Researcher: The target is the Shiga toxin A subunit from Enterobacterales: MKKIILLALLSISFNAFTSVKPEECIPVEEDVGIATLFTMVEDFDIPIAQVDRSKTKARILYTEPVNHKLALIYGKKERILSGGEMSDDKTTAEQYAEGFMWNNAKNIIVKYNFYNYQGKENILIISAFVSDTDCAVRWNGYVVVKREF

The starting minibinder is: MKISMTMLILMLIFLGRKFAMLLKFLKLEKKETGVDVDPIKKKLNEAKEEIKELIEESRDSDDDDDDEREHYRKIISKIRRRIRELFREYRKLR

Modeller: Every structure and outcome discussed here is computed, not measured.

Researcher: Assume E to L at position 29 of the binder is introduced. Is binding predicted to drop?

Modeller: Yes, it is predicted to drop sharply. Binder E29, in helix 1, forms a salt bridge with target R53. Leucine cannot pair with that charge, and the binder shifts, leaving L29 against target M1 and I5. The starting design remains the parent.

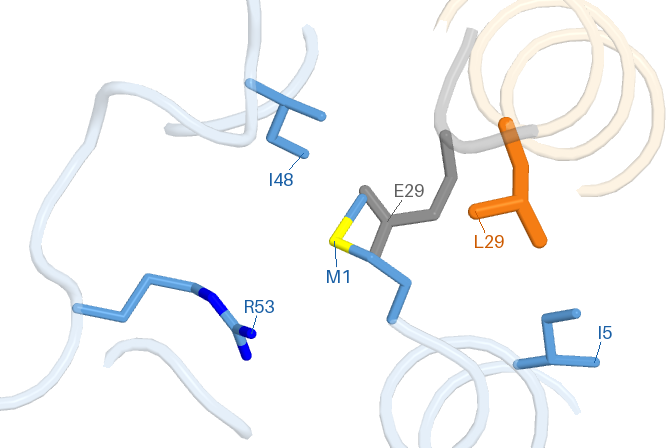
E to L at position 29, with the old side chain gray, the new one orange, and target M1, I5, I48 and R53 blue. These views use one predicted model apiece and draw its polar contacts as dashes; only those that persist from model to model count as bonds in the text.

Researcher: Does R to F at position 17 favour binding or disfavour it?

Modeller: It strongly disfavours predicted binding and is dropped. Binder R17, in helix 1, makes a salt bridge with target E78 and a hydrogen bond to target Y96. Phenylalanine rests against E78 but supplies neither interaction, which may be why the binder moves.

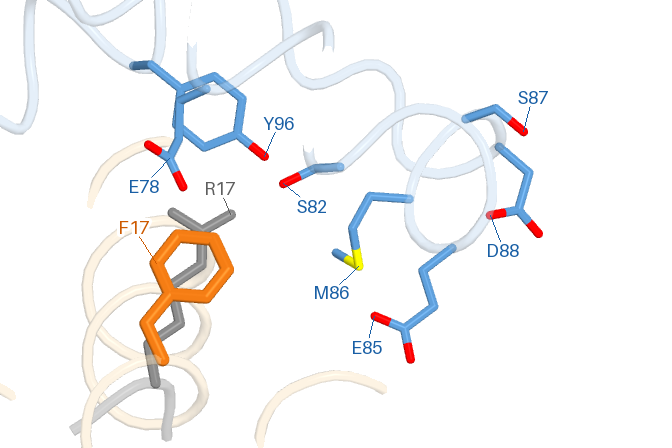
R to F at position 17, with target residues including E78, M86 and Y96.

Researcher: Does M to R at position 21 weaken or strengthen the association?

Modeller: It strengthens the modelled association, and this mutant becomes the parent. In helix 1, methionine touches target I34, A35 and F38, and arginine keeps A35 and F38. Binder Y90 now meets I34 and binder R80 meets target T133, while binder T6 leaves target Q95. Arginine's long stem can stand in for a nonpolar side chain, but its own contacts do not explain the gain.

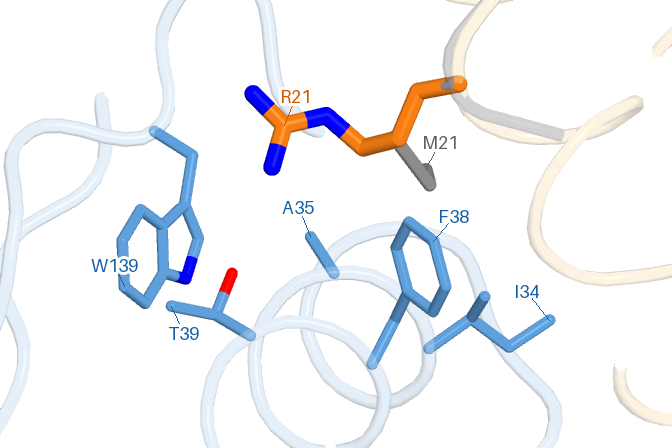
M to R at position 21, with target I34, A35, F38, T39 and W139.

Researcher: L to Y at position 54 with R to K at position 91: good idea or bad idea for binding?

Modeller: Neither, really. Predicted binding holds about steady, so the parent stays. Position 54, in helix 2, has no lasting target contact with either side chain. In helix 3, lysine preserves arginine's contact with target E29 and salt bridge with target E30, suggesting that either positive residue serves.

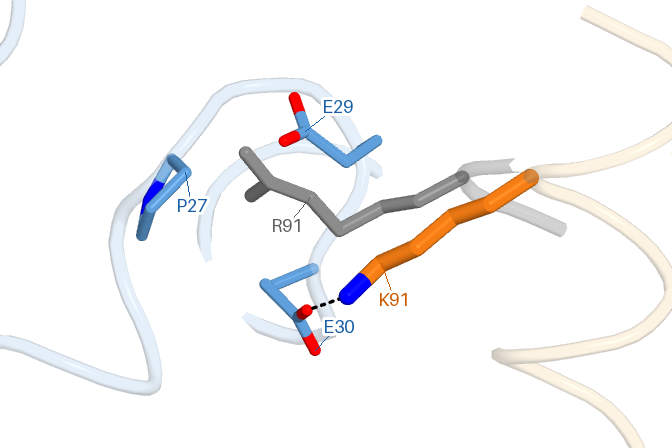
R to K at position 91, with target P27, E29 and E30.

Researcher: Do I to V at position 3 and K to E at position 78 make this a weaker binder?

Modeller: No, computed binding is essentially unchanged, and neither is kept. The smaller valine, in a loop, still reaches target W102. Binder position 78, in helix 3, has no persistent target contact before or after, which probably makes its charge reversal tolerable.

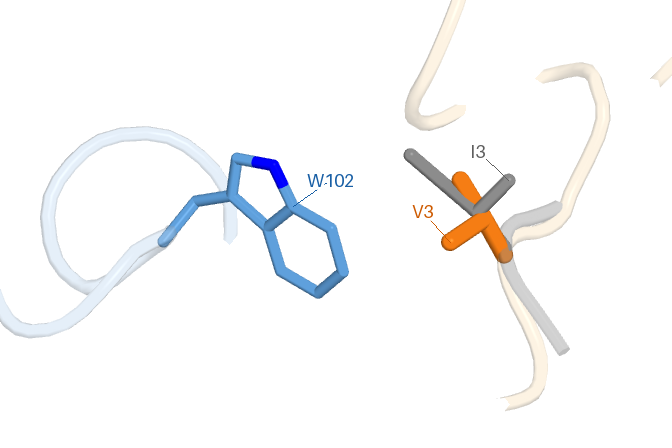
I to V at position 3, with target W102.

Researcher: Could K to R at position 18 with R to E at position 81 boost affinity?

Modeller: No, the pair is predicted to reduce it and is not retained. Binder K18, in helix 1, forms a salt bridge with target D31 and a hydrogen bond to the backbone of target C135. Arginine keeps the bridge and adds target D134 and A136, but loses the backbone bond. In helix 3, position 81 trades target F17 for target N15. This mutant alone cannot separate the two effects.

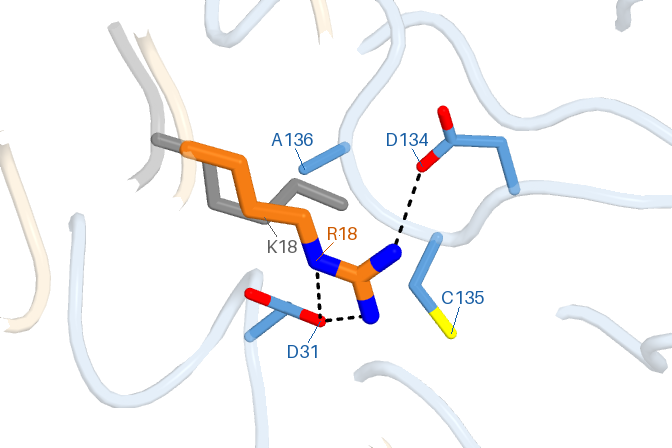
K to R at position 18 in the double mutant, with target D31, D134, C135 and A136.

Researcher: Assume K to R at position 18 is made alone. Is binding predicted to drop?

Modeller: Yes, it is predicted to drop, so lysine stays. Arginine again pairs with target D31 and D134 and gives up the bond to target C135. The added salt bridge apparently does not compensate, so lysine's fit against that backbone seems to matter as well as its charge.

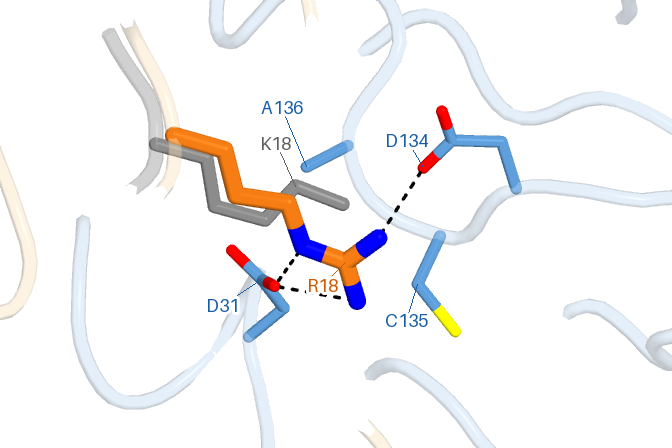
K to R at position 18 alone, with target D31, D134, C135 and A136.

Researcher: Does K to E at position 18 favour binding or disfavour it?

Modeller: It heavily disfavours binding in the prediction and is discarded. Glutamate puts a negative charge beside target D31, presumably turning attraction into repulsion, and the bond to target C135 disappears. The binder repositions, and its F87 loses target E30 and D31.

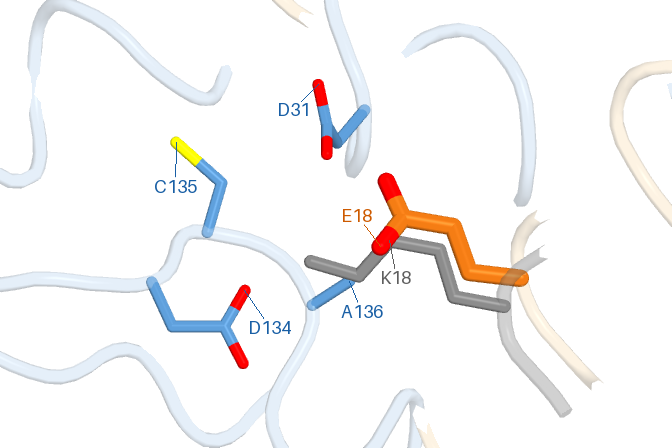
K to E at position 18, with target D31, D134, C135 and A136.

Researcher: Does L to I at position 10 weaken or strengthen the association?

Modeller: It strengthens the predicted association, so I10 joins R21 in the parent. Leucine, in helix 1, lies against target Q95 and Y96, whereas isoleucine lies against target T91 and Q95. Binder T6 also regains Q95. The two side chains are the same size, so branching nearer the backbone may simply suit this surface better.

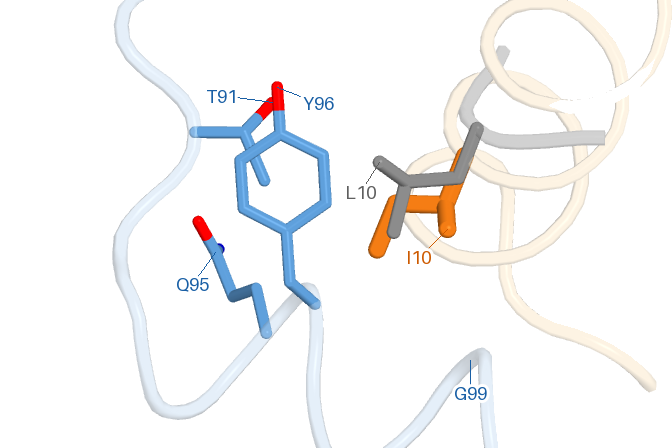
L to I at position 10, with target T91, Q95, Y96 and G99.

Researcher: A to G at position 20 with T to L at position 33: good idea or bad idea?

Modeller: A bad idea by the prediction, with binding falling steeply, and the parent stands. Both sit in helix 1. Glycine loses alanine's faint contact with target E85, while leucine keeps threonine's contact with target A49 and adds target I48. Those changes hardly explain the fall. Glycine may destabilise the helix, but neither substitution is tested alone.

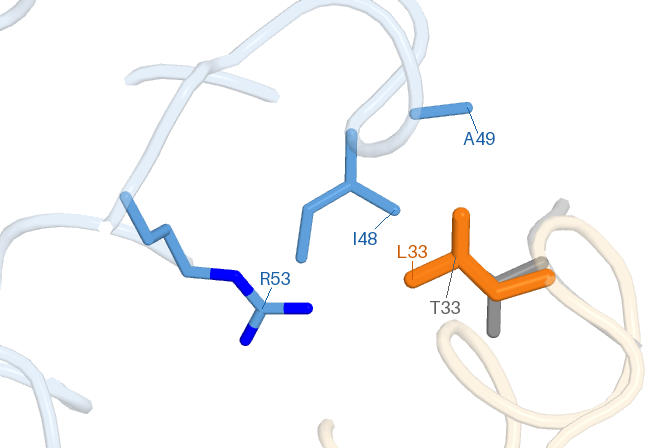
T to L at position 33, with target I48, A49 and R53.

Researcher: Does E to N at position 29 make this a weaker binder?

Modeller: Yes, it is predicted to be far weaker, so glutamate stays. The modelled placement is too uncertain for the new contacts to be described. Asparagine is shorter and neutral, so loss of the salt bridge with target R53 is a plausible cause.

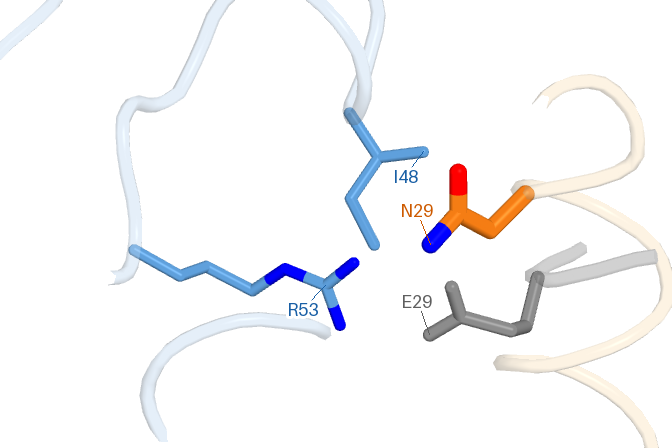
E to N at position 29, with target I48 and R53.

Researcher: Could F to I at position 14 with F to L at position 25 boost affinity?

Modeller: No, expected affinity falls greatly, and both phenylalanines stay in helix 1. Binder F14 nestles against target Y96, G99, F100 and V137, while isoleucine reaches only V137. Binder F25 covers target I34, L37, F38 and I48, while leucine reaches only I34. The rings seem to fill these hydrophobic patches better, though each substitution's share of the loss is unknown.

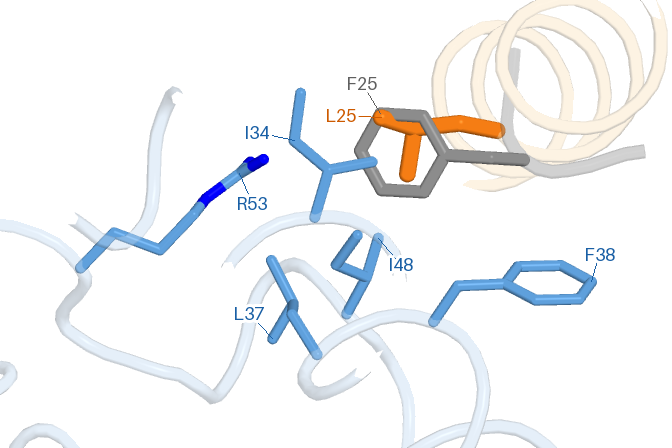
F to L at position 25, with target I34, L37, F38, I48 and R53.

Researcher: Assume K to Q at position 18 is introduced. Is binding predicted to drop?

Modeller: Yes, the predicted drop is large, and the parent is unchanged. Glutamine hydrogen-bonds to target D31 and touches target A136, but lacks both the salt bridge and the bond to target C135. Neutral and negative replacements both fare worse than arginine, which suggests that this site needs a positive charge.

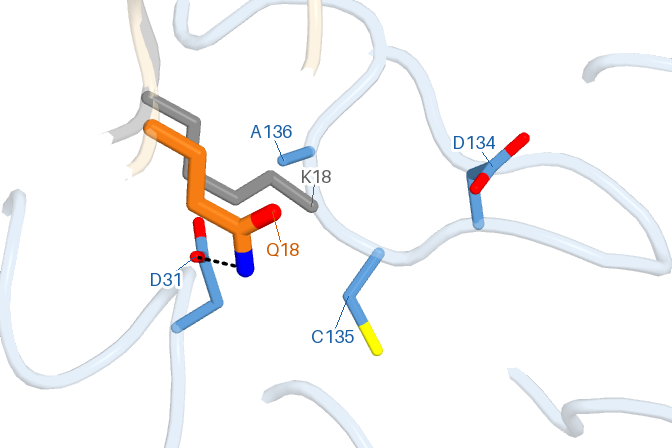
K to Q at position 18, with target D31, D134, C135 and A136.

Researcher: Does R to K at position 81 favour binding or disfavour it?

Modeller: Neither, it seems from the prediction, and it is not carried forward. Arginine, in helix 3, only grazes target I12, and lysine only grazes target N15. A swap that preserves charge at the edge of the interface probably has little to disturb.

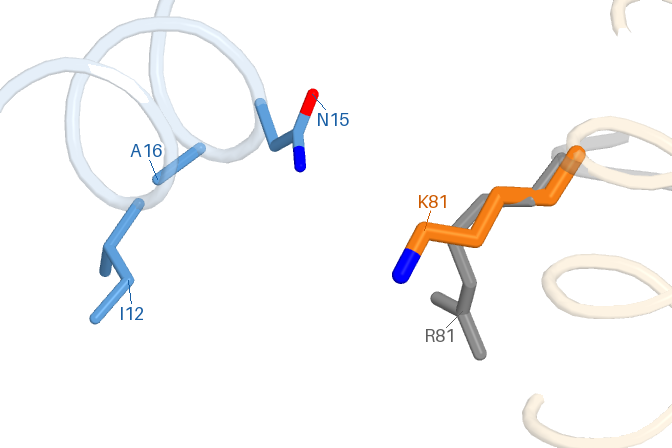
R to K at position 81, with target I12, N15 and A16.

Researcher: Does the mutant with L to M at position 22 and E to V at position 29 weaken or strengthen the association?

Modeller: It greatly weakens the computed association and is set aside. In helix 1, position 22 moves from target I34 to target I12, and position 29 exchanges its salt bridge with target R53 for contact with target I5. The binder sits differently, and its F14 loses target V137. The missing bridge fits the earlier results at position 29, though methionine may contribute.

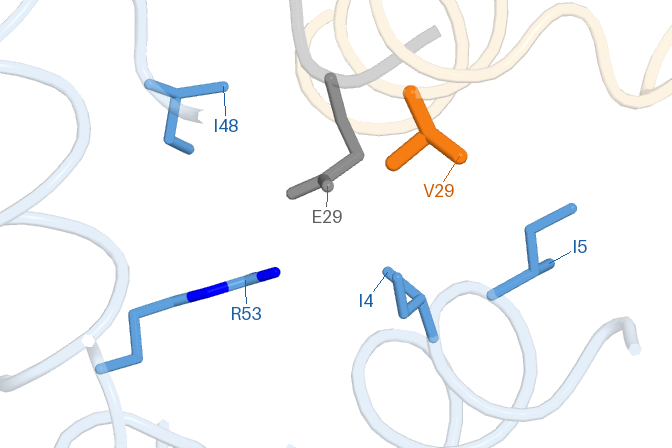
E to V at position 29, with target I4, I5, I48 and R53.

Researcher: E to M at position 29: good idea or bad idea for binding?

Modeller: A bad idea, as predicted binding drops sharply, so E29 remains. Methionine is long and flexible but has no charge to offer target R53, and merely brushes target M1, I4, I5 and I48. The binder shifts, with its F14 leaving target G99 and V137. Length alone apparently cannot replace the carboxylate.

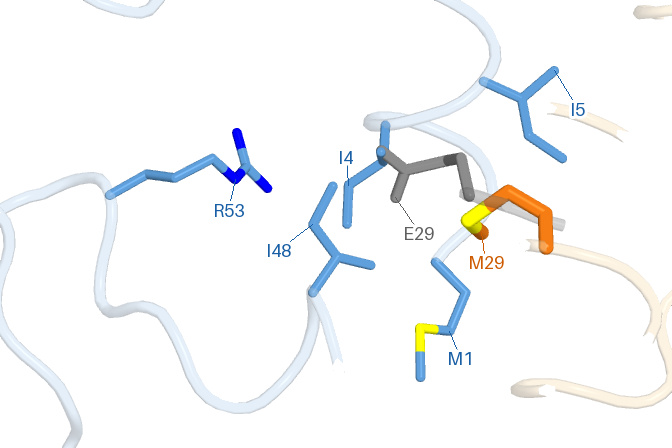
E to M at position 29, with target M1, I4, I5, I48 and R53.

Researcher: Does E to D at position 32 make this a weaker binder?

Modeller: Yes, much weaker in the prediction, and it is not adopted. Both side chains, in helix 1, touch target P47 and I48 and hydrogen-bond to the I48 backbone, so the local contacts do not explain it. Elsewhere, binder K18 loses its bond to target C135, binder R21 loses a salt bridge it makes with target D31 in the parent, and binder L28 leaves I48. Perhaps keeping the backbone bond with a shorter side chain strains the fit along the helix.

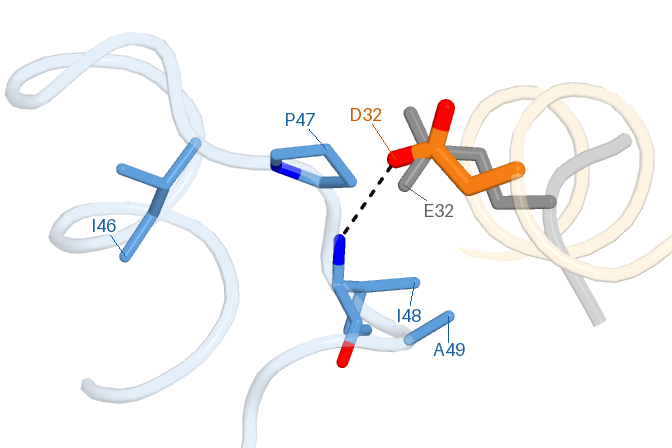
E to D at position 32, with target I46, P47, I48 and A49.

Researcher: Could I to P at position 3 with I to K at position 13 boost affinity?

Modeller: Yes, the pair is predicted to boost it, and both are kept. Proline maintains the loop's contact with target W102. In helix 1, isoleucine only skims target M86, T91 and Y96, whereas lysine makes a salt bridge with target D89 and a hydrogen bond to T91. These polar contacts are a plausible source of the gain, but no mutant separates them from the proline.

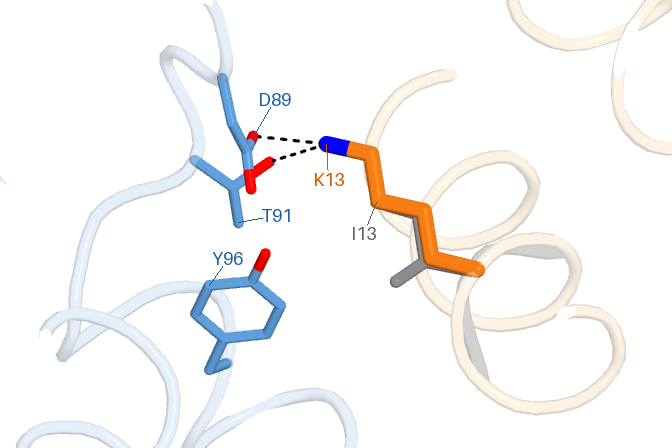
I to K at position 13, with target D89, T91 and Y96.

Researcher: Which design is best overall?

Modeller: The one carrying P3, I10, K13 and R21. It is predicted to bind far better than the starting design, and its interface is modelled with confidence. Its sequence is: MKPSMTMLIIMLKFLGRKFARLLKFLKLEKKETGVDVDPIKKKLNEAKEEIKELIEESRDSDDDDDDEREHYRKIISKIRRRIRELFREYRKLR

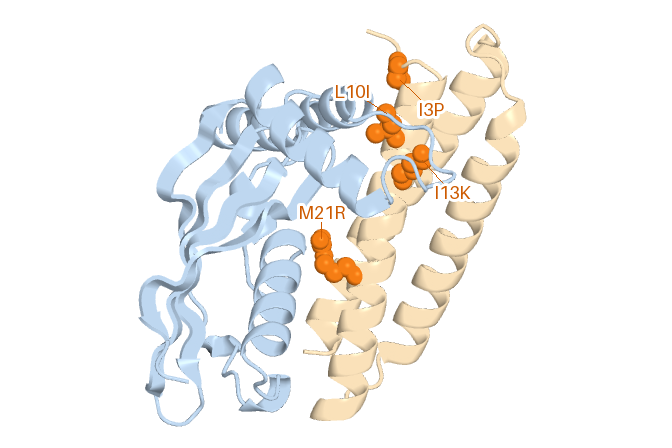
The final complex, with the target pale blue, the binder pale orange, and side chains that differ from the start as orange spheres.

Researcher: What does this target want from a binder?

Modeller: The predictions favour an interface carried mainly by helix 1, with well-placed charges around hydrophobic contacts. They favour glutamate at binder position 29 for target R53, lysine at 18 for target D31 and the C135 backbone, arginine at 17 for target E78, and glutamate at 32 for the backbone of target I48. Binder F14 and F25, tested only together, cover the patches around target F100 and F38.

They also favour isoleucine at 10 against target T91 and Q95, arginine at 21 against target D31, A35 and F38, and lysine at 13 facing target D89, introduced alongside proline at 3. Helix 3 adds support, with binder R80 pairing with target D134, binder F87 and Y90 lying against target I34, and a positive residue at 91 pairing with target E30.

The predictions argue against uncharged residues at binder position 29, arginine, glutamine or glutamate at 18, phenylalanine at 17, aspartate at 32, shrinking both aromatic residues at 14 and 25, and combining glycine at 20 with leucine at 33. Conservative swaps appear tolerated at 3, 81 and 91, but at 18 and 32 even a replacement with the same charge lowers predicted binding.